Mutating a minibinder against clitocypin

How does a small helical protein grip a surface made mostly of loops? This site on clitocypin, a cysteine protease inhibitor from the mushroom Clitocybe nebularis, mixes prolines and oily side chains with amides and charges. A binder has to cover the nonpolar surface without stranding polar groups away from water.

The target sequence is: LEDGIYRLRAVTTHNPDPGVGGEYATVEGARRPVKAEPNTPPFFEQQIWQVTRNADGQYTIKYQGLNTPFEYGFSYDELEPNAPVIAGDPKEYILQLVPSTADVYIIRAPIQRIGVDVEEGGQQNTLTYKFFPVDGSGGDRPAWRFTREE

The 66-residue starting binder is: QEYSMETLTLEEYKEIVRKARRFVLKEKANGPVPEDSPEKQEFLRLKQFYEDFNASPEWERVRKQQ

Predicted starting complex, target first:
Amino acid sequence: LEDGIYRLRAVTTHNPDPGVGGEYATVEGARRPVKAEPNTPPFFEQQIWQVTRNADGQYTIKYQGLNTPFEYGFSYDELEPNAPVIAGDPKEYILQLVPSTADVYIIRAPIQRIGVDVEEGGQQNTLTYKFFPVDGSGGDRPAWRFTREE
Amino acid sequence: QEYSMETLTLEEYKEIVRKARRFVLKEKANGPVPEDSPEKQEFLRLKQFYEDFNASPEWERVRKQQ
Repeated sequence: LEDGIYRLRAVTTHNPDPGVGGEYATVEGARRPVKAEPNTPPFFEQQIWQVTRNADGQYTIKYQGLNTPFEYGFSYDELEPNAPVIAGDPKEYILQLVPSTADVYIIRAPIQRIGVDVEEGGQQNTLTYKFFPVDGSGGDRPAWRFTREE
Repeated sequence: QEYSMETLTLEEYKEIVRKARRFVLKEKANGPVPEDSPEKQEFLRLKQFYEDFNASPEWERVRKQQ
């Protein structure tokens, strides 16, 4: 993935191009959970992320909106299943390209077989960490379409 | 260009935000633009417009256009 400014749409590996609409990674505030919200007012300016590849081949995902300059990005207090992705001190992630796509990636934590998904239950559209099966068998997995911002 | 809150489309809204963002990035790269310049005044106008729009009930209409 080329370094740049992107919007990140929640998709799945079996439906990587679901058409118009969708929900995008959205900053709500410093140290608050990252949310999945429509690509519309009032969220639109809060959905812009600088994605940067580090020397070890892992990536940071930092908010780049019009707000007061914070240096926060995708992060966590503790990396465990069902914990929220928070807007905090940026952590590093593996971006795994979904085969047969040009721009859809699974966002994975490097230490545990954990990926970034959207919780629809008790934490209302919060990005959360979930376990992945290690063997790659079968299932539909949460993924993200990275669209270059003009 | 003159925008109206009552008739604003989703694509017009997105264009406003992108124009404002381009100005912010330009200032970060090149240093502050004078307050009285036409370019800075246009940025301030656009920023005020979308902030007012987001604070109004009109954003709900535009959201439904998706």

Every structure and every effect on binding here is computed, and none is measured. Each variant is made from the parent, meaning the best design so far.

We begin with P34→S + R63→K. The binder's P34 sits in a loop with no lasting target contact, while R63, in helix 3, rests against target T40. Is complex formation predicted to be favoured or disfavoured?

Result: Favoured, and this variant becomes the parent. K63 still meets T40, and S34 remains unengaged. The contacts do not explain the gain, and neither mutation can claim it alone.

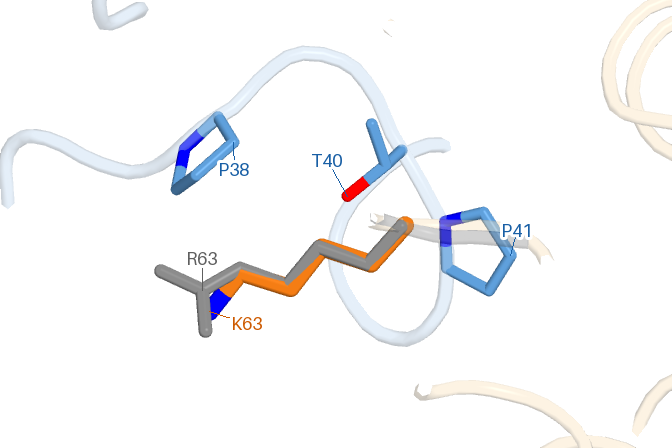
R63→K beside target P38, T40 and P41, with the old side chain in gray, the new one in orange and target residues in blue. In every panel, a dashed line is a polar contact in that particular model; the description keeps to bonds found in a majority of the models.

In the binder's helix 1, K14 hydrogen-bonds to target N39 and lies against N39 and F44, while A20 grazes target L66. So if I introduce K14→R + A20→M, does predicted binding go down?

Result: Yes, it drops sharply, and the parent stays. No reliable bound arrangement emerges. Both side chains grow, so crowding is plausible, but either could be responsible.

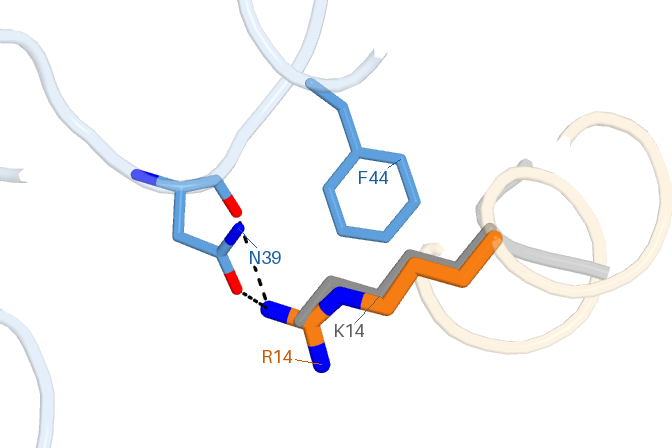
K14→R with target N39 and F44.

The binder's K47, in helix 2, brushes target N67, and W59, in helix 3, covers target P41 and P42. I only have budget for variants predicted to improve binding. Does K47→N + W59→L qualify?

Result: It doesn't; predicted binding falls steeply, and the binder's placement becomes uncertain. Aromatic faces stack well on prolines, so losing the tryptophan is the likelier cause, though it is not tested alone.

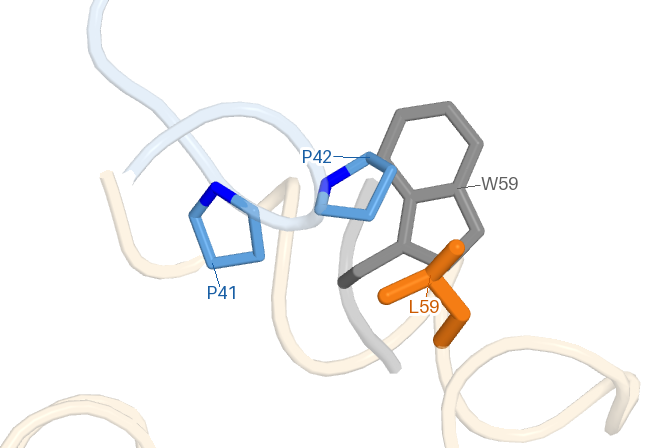
W59→L with target P41 and P42.

V24, in the binder's helix 1, touches target L66. Can you tell me whether the V24→F variant gains or loses affinity?

Result: Neither; predicted affinity is about the same, so we keep valine. F24 still touches L66, and the binder's K47 and Y50 pick up target L66 and E45, respectively. There seems to be room for a ring, but extra contacts need not bring a benefit.

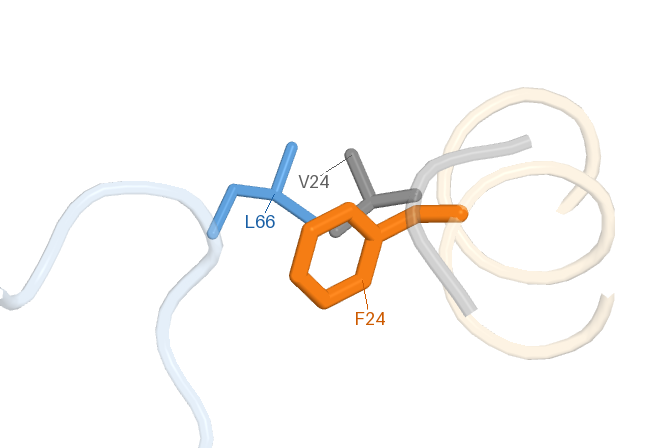
V24→F with target L66.

On the same helix, V17 sits against target F44 and E45. Is the V17→A variant predicted to bind more strongly?

Result: No, it appears to bind more weakly and is dropped. A17 keeps both neighbours but probably fills the space less well. Other contacts shift too, including loss of the salt bridge from binder R18 to target E149.

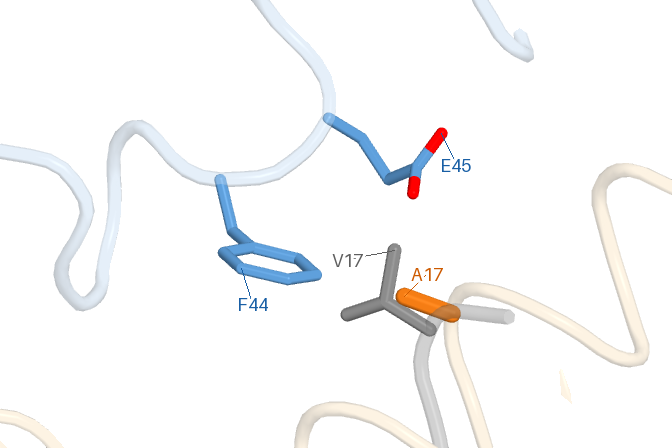
V17→A with target F44 and E45.

In the parent, R18 makes that bridge while lying near the like charge of target R7, and K14 engages target N39 and F44. Does K14→T + R18→F impair binding?

Result: Yes, predicted binding is badly impaired, and the parent stands. The complex cannot be modelled with confidence. Phenylalanine cannot form a salt bridge and threonine may be too short to reach N39, but we cannot separate these effects.

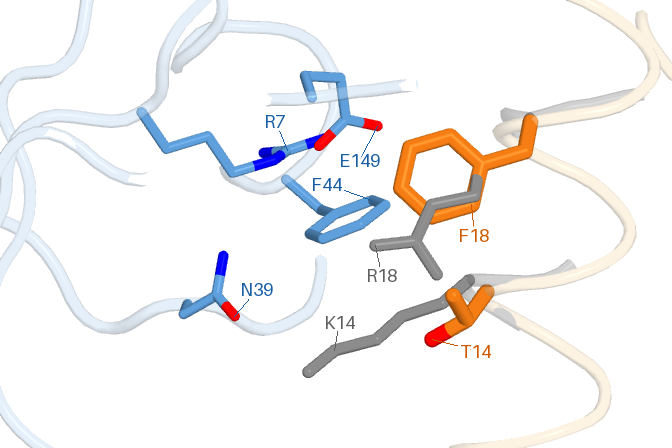
K14→T + R18→F overlaid on the parent's pose, with target R7, N39, F44 and E149.

The binder's R21, in helix 1, lies across target I48, Q64 and L66 and hydrogen-bonds to the Q64 backbone. Its neighbour A20 just reaches L66. Is complex formation favoured or disfavoured by A20→D + R21→K?

Result: Disfavoured in the prediction, so neither mutation is kept. There is no dependable structure to inspect. A carboxylate beside oily L66 may be costly, and lysine may not reproduce arginine's contacts.

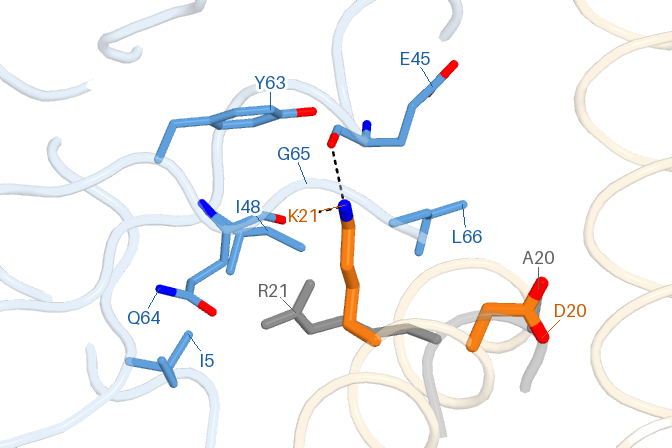
A20→D + R21→K with target residues including I48, Q64 and L66.

Consider the binder's A20 again, at the edge of target L66, along with W59 over target P41 and P42. If I introduce A20→I + W59→I, does binding go down?

Result: Yes, predicted binding drops a long way, with no trustworthy pose, and we keep the parent. Another aliphatic replacement for W59 fares poorly, which fits a need for its broad ring, although added bulk at position 20 could also contribute.

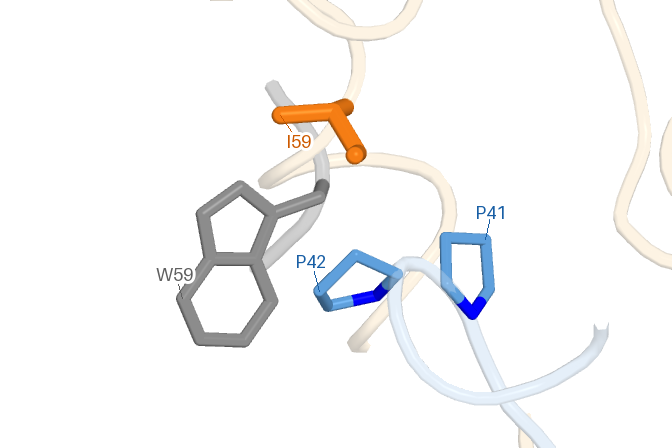
W59→I with target P41 and P42.

The binder's Y13, in helix 1, contacts target P41 and F44, and its terminal Q66 contacts target G21 and T40. My budget still covers only improvements. Does Y13→F + Q66→I qualify?

Result: It doesn't; computed binding is far weaker, and the binder finds no convincing position. A hydroxyl and an amide disappear together, so polar groups may matter at either place or both.

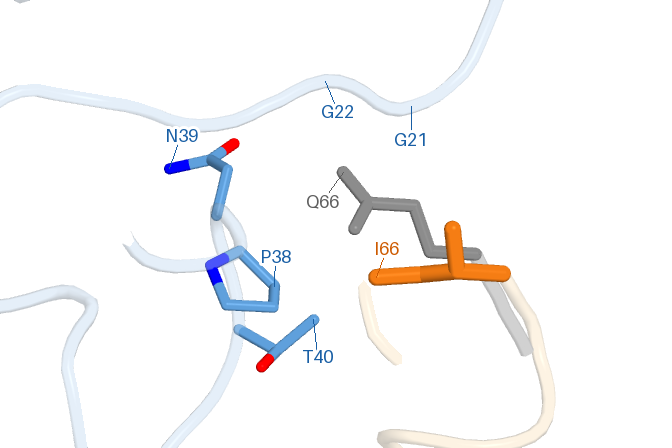
Q66→I with target G21, G22, P38, N39 and T40.

Return to the binder's R18, paired with target E149 but close to positively charged R7. Does the R18→M variant gain or lose affinity?

Result: It loses predicted affinity, so arginine stays. M18 lies against target F44 and E149 but has no charge to pair. The salt bridge is apparently worth more than the new packing and any relief from repulsion.

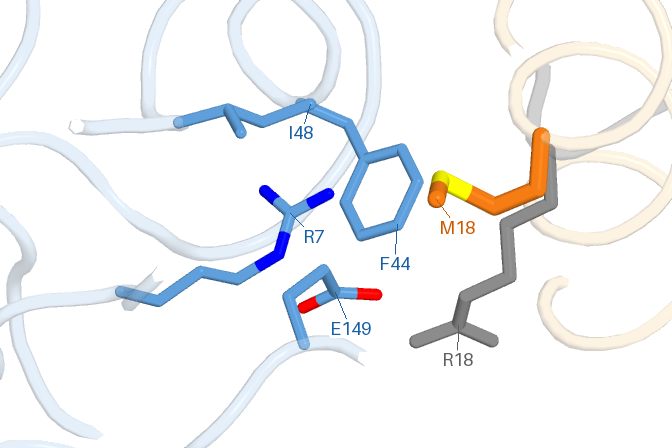
R18→M with target R7, F44, I48 and E149.

Now take the binder's R21 alone, with its contacts to target I48, Q64 and L66 and its hydrogen bond to the Q64 backbone. Is the R21→L variant predicted to bind more strongly?

Result: Yes, it appears to bind much more strongly, and it becomes the parent. L21 gives up the hydrogen bond and nestles against target I48, L66 and E149. Elsewhere, binder Y13 hydrogen-bonds to target E45, R22 reaches target E150, L25 meets target Q64, and R18 is no longer close to target R7. A compact nonpolar side chain probably suits the I48 and L66 patch better than a long charged one, letting the helix settle.

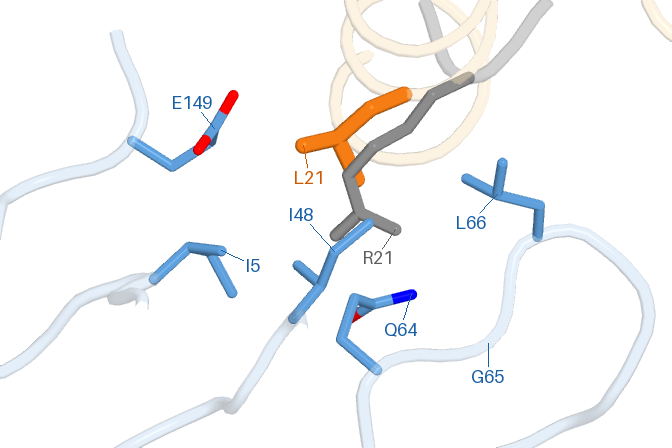
R21→L with target residues including I48, Q64, L66 and E149.

The binder's K64, in helix 3, has no persistent partner on the target. Does K64→N impair binding?

Result: No; predicted binding is left essentially intact, and the parent is retained. N64 also lacks a partner, which probably explains the indifference, although binder R22 loses its packing against target E150.

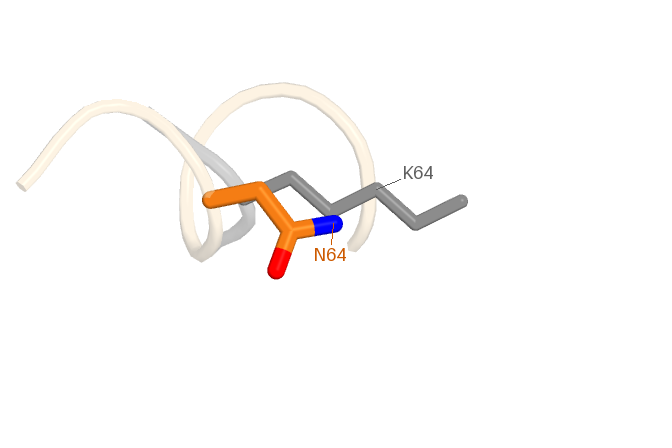
K64→N, with no target residue near enough to be drawn.

Farther along helix 1, the binder's K28 hydrogen-bonds to target Q64. Is complex formation favoured or disfavoured by K28→E?

Result: Strongly disfavoured in the prediction, so lysine stays. No credible docked arrangement remains. Glutamate reverses the charge and cannot donate lysine's hydrogen bond, and either could account for the loss.

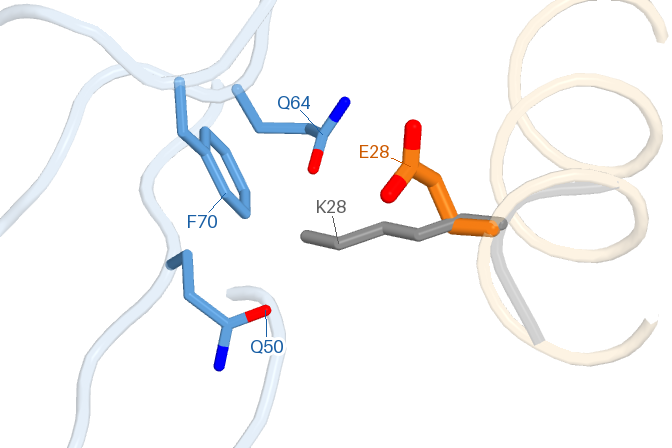
K28→E overlaid on the parent's pose, with target Q50, Q64 and F70.

The binder's R22, in helix 1, touches target E150 and forms a salt bridge with it, while K63 rests on target T40. So if I introduce R22→K + K63→L, does binding go down?

Result: Yes, predicted binding drops, and the variant is set aside. K22 has no stable contact. L63 still touches T40, but binder L10 and Q66 let go of it, and V62 leaves target P41. Both regions seem to loosen, so the blame cannot be assigned.

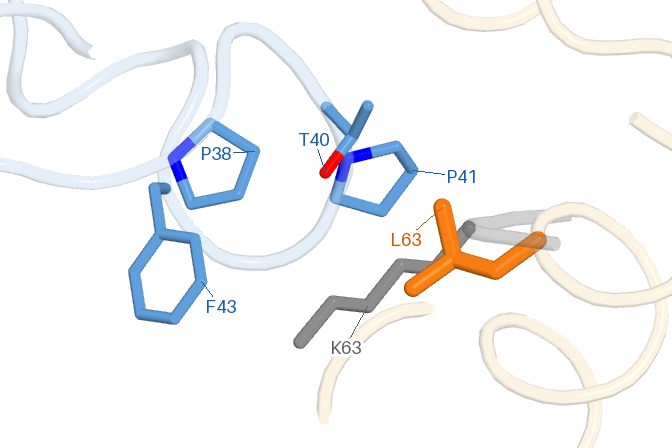
K63→L with target P38, T40, P41 and F43.

In helix 2, the binder's E51 hydrogen-bonds to target N67, and F53 leans on target P41. If I pay only for improved binding, does E51→Q + F53→L qualify?

Result: It qualifies; predicted binding goes up, and this is the new parent. Q51 only skims N67, while L53 keeps P41. Binder Y13 gains target T40, and Q66 takes over from K14 in hydrogen-bonding to target N39, while R22 loses its packing and salt bridge with target E150. The binder may sit better on the proline loop, but neither mutation is isolated.

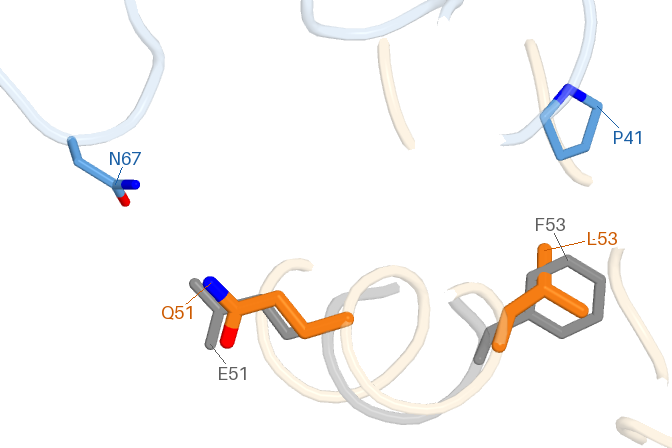
E51→Q + F53→L with target P41 and N67.

In this parent, K63 still lies against target T40. Does K63→L on its own impair binding?

Result: Yes, predicted binding is severely impaired, and lysine stays. L63 keeps T40 and binder L10 gains target P41, but the binder's Y13, K14 and L53 lose their packing on target T40, N39 and P41, respectively. Both variants carrying L63 shed contacts around this loop, suggesting that a long, charged side chain helps seat it.

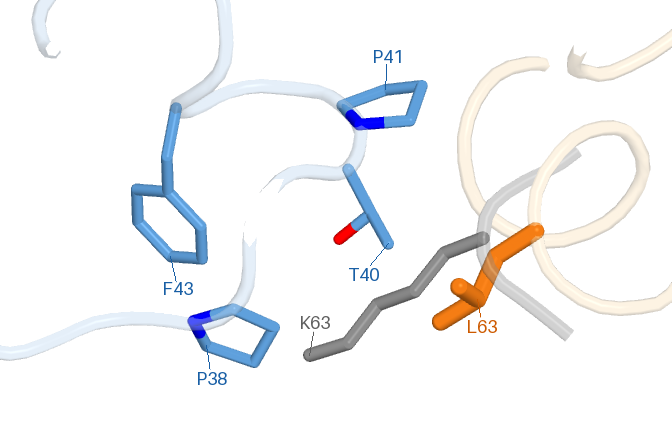
K63→L with target P38, T40, P41 and F43.

The best design overall carries R21→L + P34→S + E51→Q + F53→L + R63→K. It is predicted to bind far better than the start, with a confidently modelled interface.

Its sequence is: QEYSMETLTLEEYKEIVRKALRFVLKEKANGPVSEDSPEKQEFLRLKQFYQDLNASPEWERVKKQQ

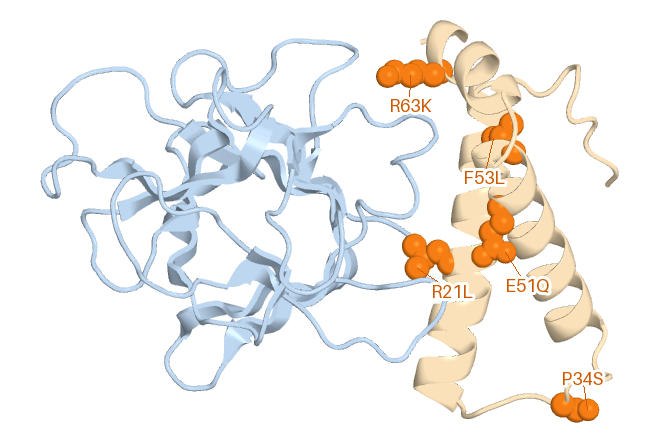
The final complex, with the target in pale blue, the binder in pale orange and side chains that differ from the start as orange spheres.

So what does clitocypin want from a binder? Along helix 1, the predictions favour leucine at 21 against target I48 and L66, valine over alanine at 17 against target F44 and E45, arginine at 18 for target E149, and lysine at 28 for target Q64. Single mutations support each preference.

Around the target's loop from N39 to F44, they favour lysine over leucine at binder position 63. Paired mutations argue more tentatively for keeping aromatic W59 over the prolines, along with Y13, K14 and Q66, for a small residue at 20, and for adopting Q51 with L53. Binder positions 24 and 64 tolerate the replacements tried without benefit. The predictions discourage a charged side chain at 21, an acid at 28, and trading the positive charges at 18 or 63 for oily groups.